The starting design was a nanobody that sat with all three CDRs against a mostly helical patch of a bacterial HTH hxlR-type domain-containing protein.

Target sequence: MVIQPPKTYSCAFTFTLDKISGKWKSLVLWYLSNGTLRYSELRKHLAPITQKMLTQTLRELEADALIVRTVYPVVPPKVEYSLTPSAQKLVPIFHMLQEWGIEVGGELGVITACGLKK

Starting nanobody: QVQLVESGGGLVQAEGSLRLSCLVSGDISSIYAAGWYRQAPGKQREFVARIYSNGLIEYADSVRGRFTISKDNSKKTLYLQMGSLQPEDTAVYYCRLLSDRIYWGQGTQVTVSS

In silico complex, binder last:
Amino acid sequence: MVIQPPKTYSCAFTFTLDKISGKWKSLVLWYLSNGTLRYSELRKHLAPITQKMLTQTLRELEADALIVRTVYPVVPPKVEYSLTPSAQKLVPIFHMLQEWGIEVGGELGVITACGLKK
Amino acid sequence: QVQLVESGGGLVQAEGSLRLSCLVSGDISSIYAAGWYRQAPGKQREFVARIYSNGLIEYADSVRGRFTISKDNSKKTLYLQMGSLQPEDTAVYYCRLLSDRIYWGQGTQVTVSS
């Protein structure tokens, strides 16, 4: 049996960037760090993201085993997204990034809100 | 307005225990992390323990195994159970929340006599 070798990376940081870099991937993971969300809740938080871009972003994150999509067979159908155990390990890192943003962005006076929209 | 009020500090003999509480009041949005810091006389404020929104917990190496952080969301209270206290643990202990901004409590004094 021939098994193709997995993709390799010259640096662990490059691996990390390949999995989470980009505006939409990082933001999806950020909002899911506070708990499970439905598709419509993610789209609301990520406005003005298009439905096409959000759907593609979620597919890529699921393919990389960073999120879990859960479908409940109710009427109407309920679909939820949550972080995988491996992605949960990123939560402290995202909060360190947030702390940097609070300090630097706060000093510049450009921070308006960071949280779930109601 | 958000306020953090620490309590439970005091004087304790070495090897004793204390439990600190931090009551969160006010209308606060999402809490991403909650923790404890301390400042000994003449020293910079240092990290003690933290719990993240996903339940992950971190401790400073100096307190690991002796201190336990926990929270009670229904009471809006963060706790620090401190055991096996040593004179080096003497400090003002501060509660800290990471939310829309960083919030600090006023601090509570812990004094450990030898």

Numbering runs sequentially along each chain, not by an antibody scheme. All structures and binding outcomes here came from computation, and none was measured.

In CDR1, Y32 lay against target W30, H95 and Q98. In CDR2, Y52 and L56 covered target P92, while S53 and N54 hydrogen bonded around target N34 and Q88, respectively. In CDR3, R96 formed a salt bridge with target E99, L98 rested on target H95, Q98 and E99, and I102 met the target's own I102. Each round was compared with the baseline, the best design up to then.

Round 1 tried S30Q in CDR1, which ranked about level with the start. Serine had grazed target L116, and glutamine grazed target N34 instead. One marginal contact replaced another, and serine stayed.

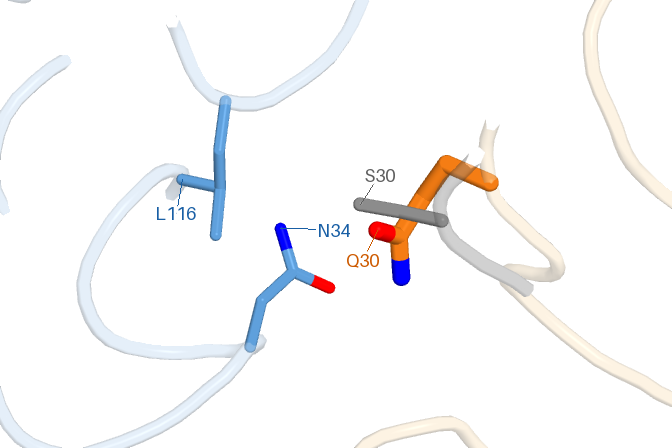
S30Q near target N34 and L116, with the old side chain gray, the new one orange and target residues blue. Dashes in these pictures mark polar contacts in a single prediction; the text follows the consensus of the predictions, so the two can differ.

In round 2, Y52M in CDR2 was predicted to weaken binding. Tyrosine had packed against target P92 and H95, whereas the methionine variant could not be placed reliably. A flat aromatic ring probably suits those two ring-shaped residues better than a flexible chain does.

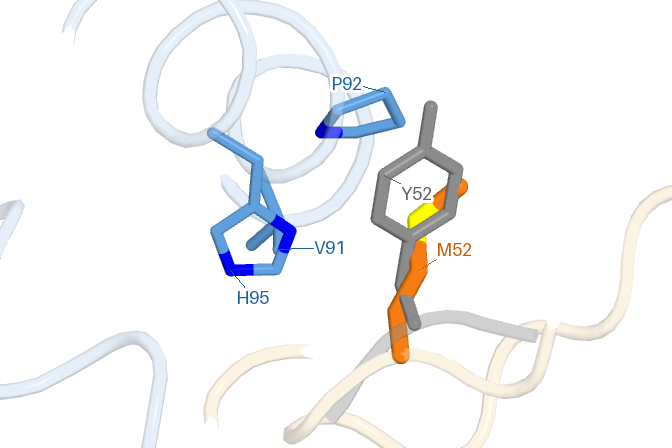
Y52M beside target V91, P92 and H95.

Round 3 brought I31N in CDR1, and the result was expected to be a stronger binder. Isoleucine had only brushed target N34. Asparagine packed on target W30 and hydrogen bonded to its backbone and to target H95, suggesting that this spot rewards a small polar group. Binder S30 gained a backbone hydrogen bond to target N34, while Y32 lost its hold on target W30 and H95. I31N entered the baseline.

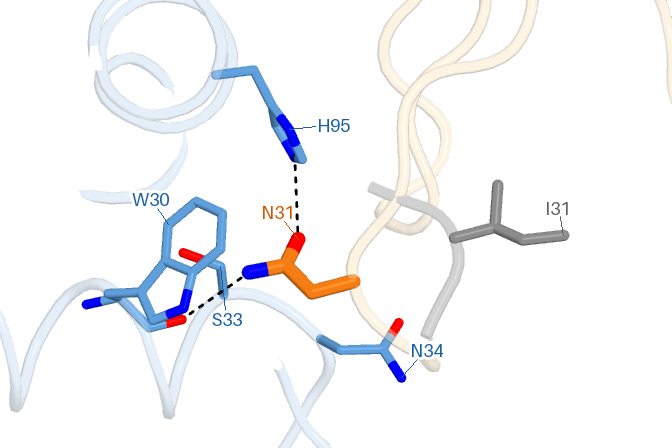
I31N with target W30, S33, N34 and H95, the old binder overlaid on the new pose.

Round 4 paired S30N with N31L and ranked far worse. S30 had been hydrogen bonding to target N34 and L116, and N31 to target W30 and H95, but the variant had no dependable pose. Leucine's side chain cannot hydrogen bond, a plausible cause, though the two substitutions were not separated here.

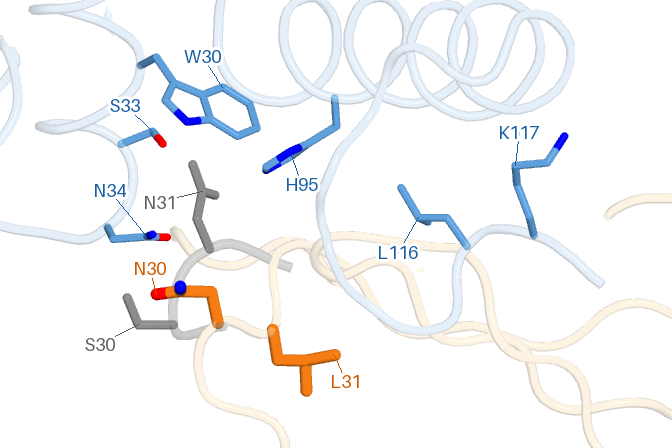
S30N and N31L among target W30, S33, N34, H95 and L116.

Y52R and E58Y, both in CDR2, made up round 5 and were predicted to weaken binding greatly. Y52 had covered target V91, P92 and H95, while E58 hardly reached target P92. The variant's placement was uncertain. Putting a charge on that largely nonpolar patch may have hurt, but E58Y could also have contributed.

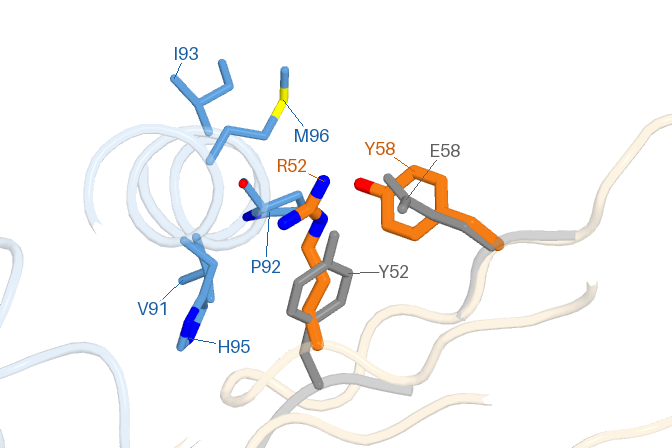
Y52R and E58Y overlaid on the earlier pose, near target V91, P92 and H95.

Round 6 tested S53W in CDR2, which ranked worse than the baseline. Serine had hydrogen bonded to target N34. No trustworthy pose emerged with tryptophan, so the contacts could not explain the result.

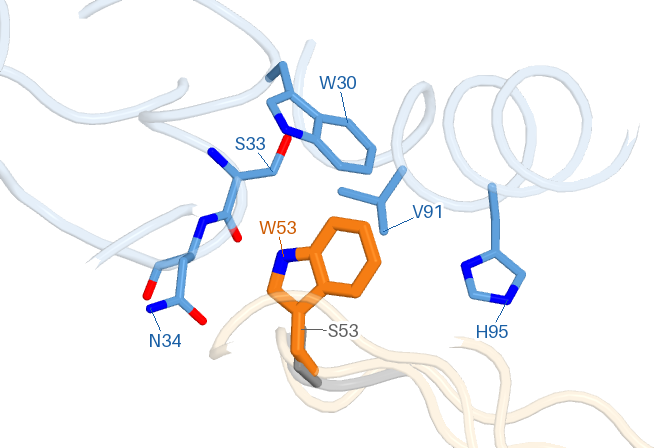
S53W near target W30, S33, N34, V91 and H95.

In round 7, S30I and A33S in CDR1 left predicted binding essentially unchanged. Isoleucine traded serine's hydrogen bonds for packing on target N34 and K117, and the binder's new S33 sat more closely against target H95. Nearby hydrogen bonds were reshuffled, with gains and losses apparently balancing. Neither substitution was kept.

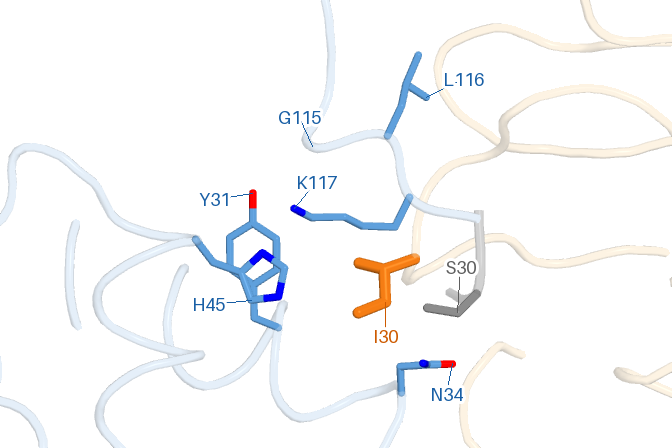
S30I with target N34, G115, L116 and K117.

Round 8 put I102P into CDR3, giving what was expected to be a much weaker binder. The isoleucine had made only light contact with target E99 and I102, yet the variant could not be positioned with confidence. Proline restricts the backbone and removes its NH, so it may have distorted the loop.

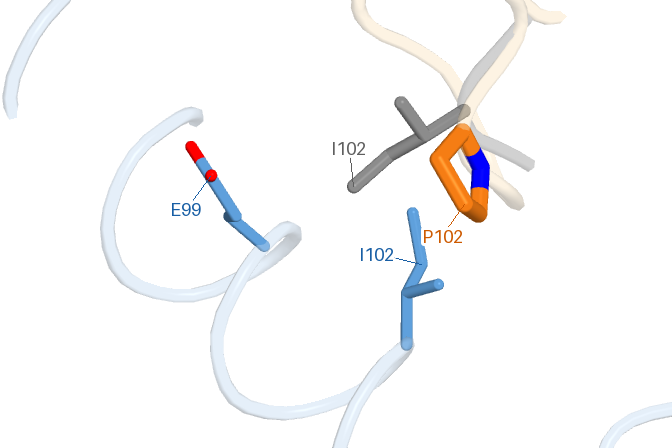
Binder I102P overlaid on the earlier pose, next to target E99 and I102.

S30D, in round 9, ranked about the same as the baseline and was not adopted. Aspartate kept the packing and backbone hydrogen bond to target N34 but lost serine's other bonds, including those to target L116. Those bonds evidently counted for little.

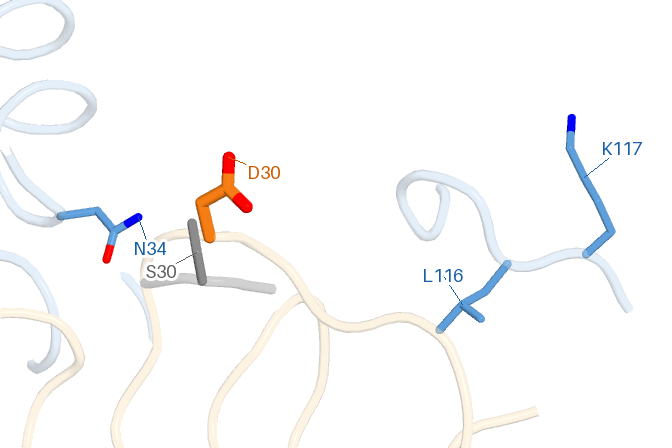
S30D beside target N34, L116 and K117.

Round 10 combined S29V in CDR1 with L98V in CDR3 and was predicted to strengthen binding. Serine had touched only target G115, whereas V29 spread across target C114, G115 and L116, a loop that plausibly welcomes a nonpolar group. V98 kept leucine's contact with target E99 but not those with H95 and Q98. Binder N54 also shifted toward target S33 and N34. Neither valine could be credited alone, and both joined the baseline.

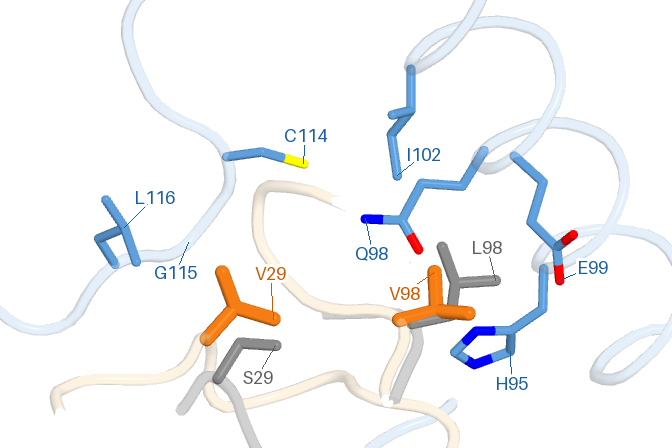
L98V and S29V with target H95, Q98, E99, C114, G115 and L116.

With N31G in round 11, the design ranked worse. Asparagine had been packing on target W30 and N34 and hydrogen bonding to target S33, H95 and the W30 backbone. Glycine only skimmed the site, which pointed to the side chain as the useful part.

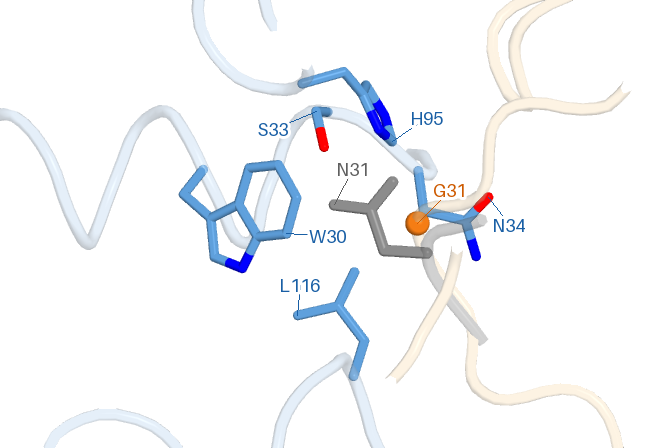
N31G near target W30, S33, N34 and H95.

Round 12 tried N31L alone, and it was predicted to weaken binding. Leucine held no lasting contact with the target. Binder Y32 moved onto target W30, N34 and Q98, while V29 slipped off target G115 and L116. Similar size without the amide was apparently not enough to hold CDR1 in place.

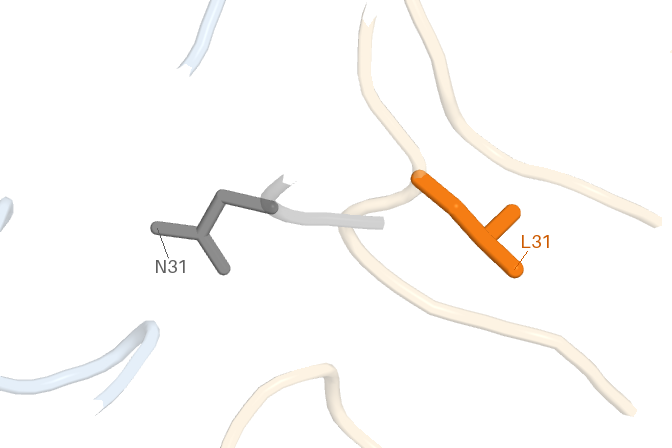
N31L, with the old binder overlaid on the new pose and no target residue close enough to draw.

The round 13 variant, I28L with V29D in CDR1, was expected to be a weaker binder. Position 28 went from faint contact with target L116 and K117 to nothing consistent. Aspartate only grazed target C114 and L116, where valine had packed. A charge probably suits that loop poorly, although I28L may have played a part.

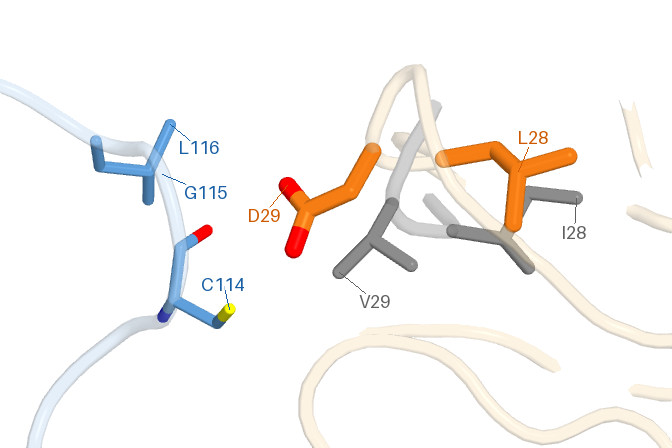
V29D and I28L by target C114, G115 and L116.

Round 14 joined N31Y to R101F in CDR3 and ranked worse. Tyrosine lost the asparagine's hydrogen bonds and just brushed target N34 and L116, and binder V29 again lost packing. Position 101 remained at the fringe of target I102. The contacts made N31Y the likelier cause, without proving it.

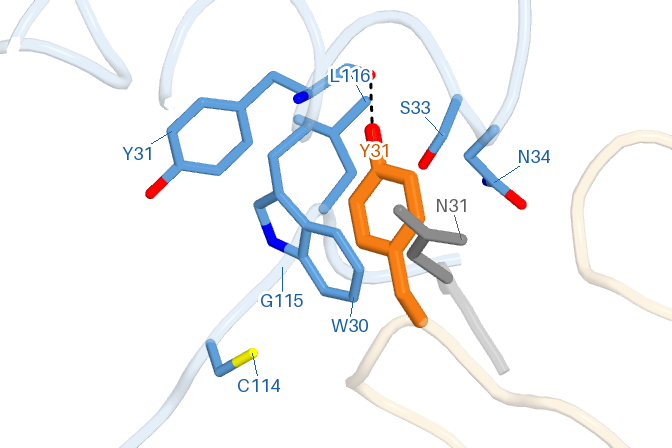
N31Y near target W30, S33, N34 and L116.

In round 15, Y52H was predicted to weaken binding. Histidine still packed on target P92 and H95, and neighboring hydrogen bonds were both gained and lost, so the contacts gave no clear reason. Its smaller, more polar ring may cover the patch less well.

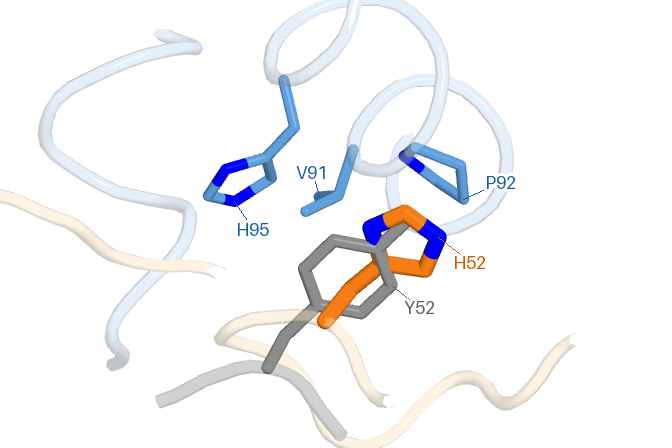
Y52H against target V91, P92 and H95.

Round 16 returned to S53W, which ranked better than the baseline. In place of serine's hydrogen bond to target N34, tryptophan packed against target W30, S33, N34, V91, F94 and H95 and hydrogen bonded to target S33. The indole seemed to fill a partly hydrophobic hollow that serine left open. The baseline differed from that of round 6 only by S29V and L98V, so the benefit appeared to depend on context, though the contacts did not show how. W53 was kept.

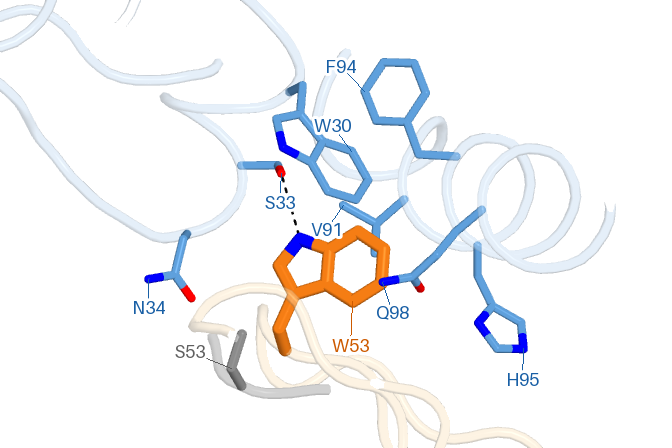
S53W among target W30, S33, N34, V91, F94 and H95.

S99Q in CDR3, round 17, made no real difference to predicted binding. Serine had lightly touched target Q98, I102 and L116. Glutamine hydrogen bonded to target Q98, but through its backbone, which needs no particular side chain. Serine was retained.

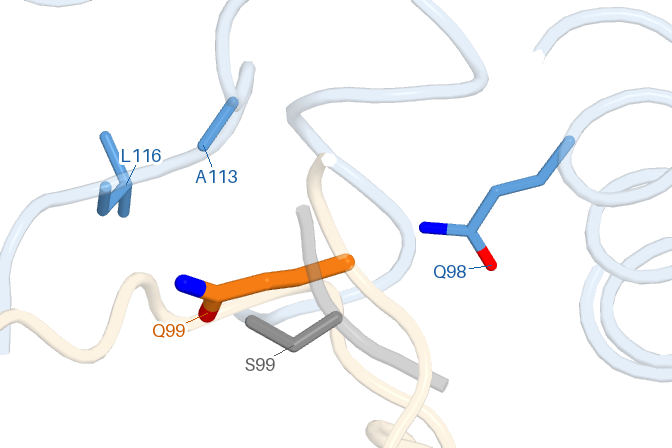
S99Q near target Q98, A113 and L116.

Round 18 made Y32A in CDR1, which was expected to give a stronger binder and was kept. Neither residue had a persistent target contact. Binder S99 gained a backbone hydrogen bond to target Q98, while V98 and D100 lost some packing. The contacts did not explain the gain, though removing an idle bulky ring may have let the loops settle.

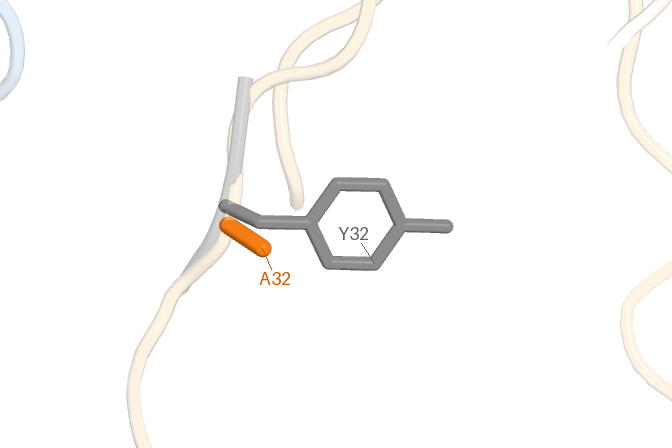
Y32A, with no target residue near enough to be drawn.

That design was the best overall. It carried S29V, I31N, Y32A, S53W and L98V, had a confidently modelled interface, and ranked far better than the start.

Final nanobody: QVQLVESGGGLVQAEGSLRLSCLVSGDIVSNAAAGWYRQAPGKQREFVARIYWNGLIEYADSVRGRFTISKDNSKKTLYLQMGSLQPEDTAVYYCRLVSDRIYWGQGTQVTVSS

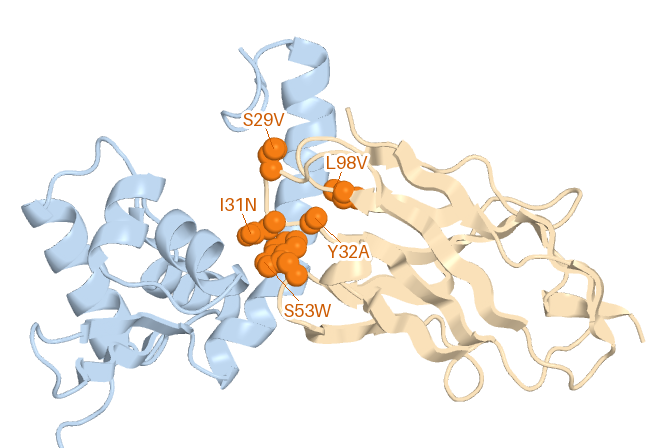
The final complex, with the target pale blue, the binder pale orange and side chains that differ from the start as orange spheres.

For this target, the predictions favored a binder centered on the helical surface from target W30 to N34 and Q88 to E99. They favored asparagine at binder position 31 for hydrogen bonding around target W30 and S33, tyrosine at 52 over target V91, P92 and H95, and tryptophan at 53 reaching target F94. That tryptophan helped only once valines were present at 29 and 98, a pair never tested apart. Alanine was preferred to tyrosine at 32, while 30 and 99 tolerated some variation. Binder N54 on target Q88, L56 on target P92 and the R96 salt bridge to target E99 were present at both start and finish, but were never varied.

The predictions argued against glycine or hydrophobic residues at binder position 31, methionine or histidine at 52, and proline at 102. Charges at 29 and 52 also looked unfavorable, although each was tried only alongside another substitution.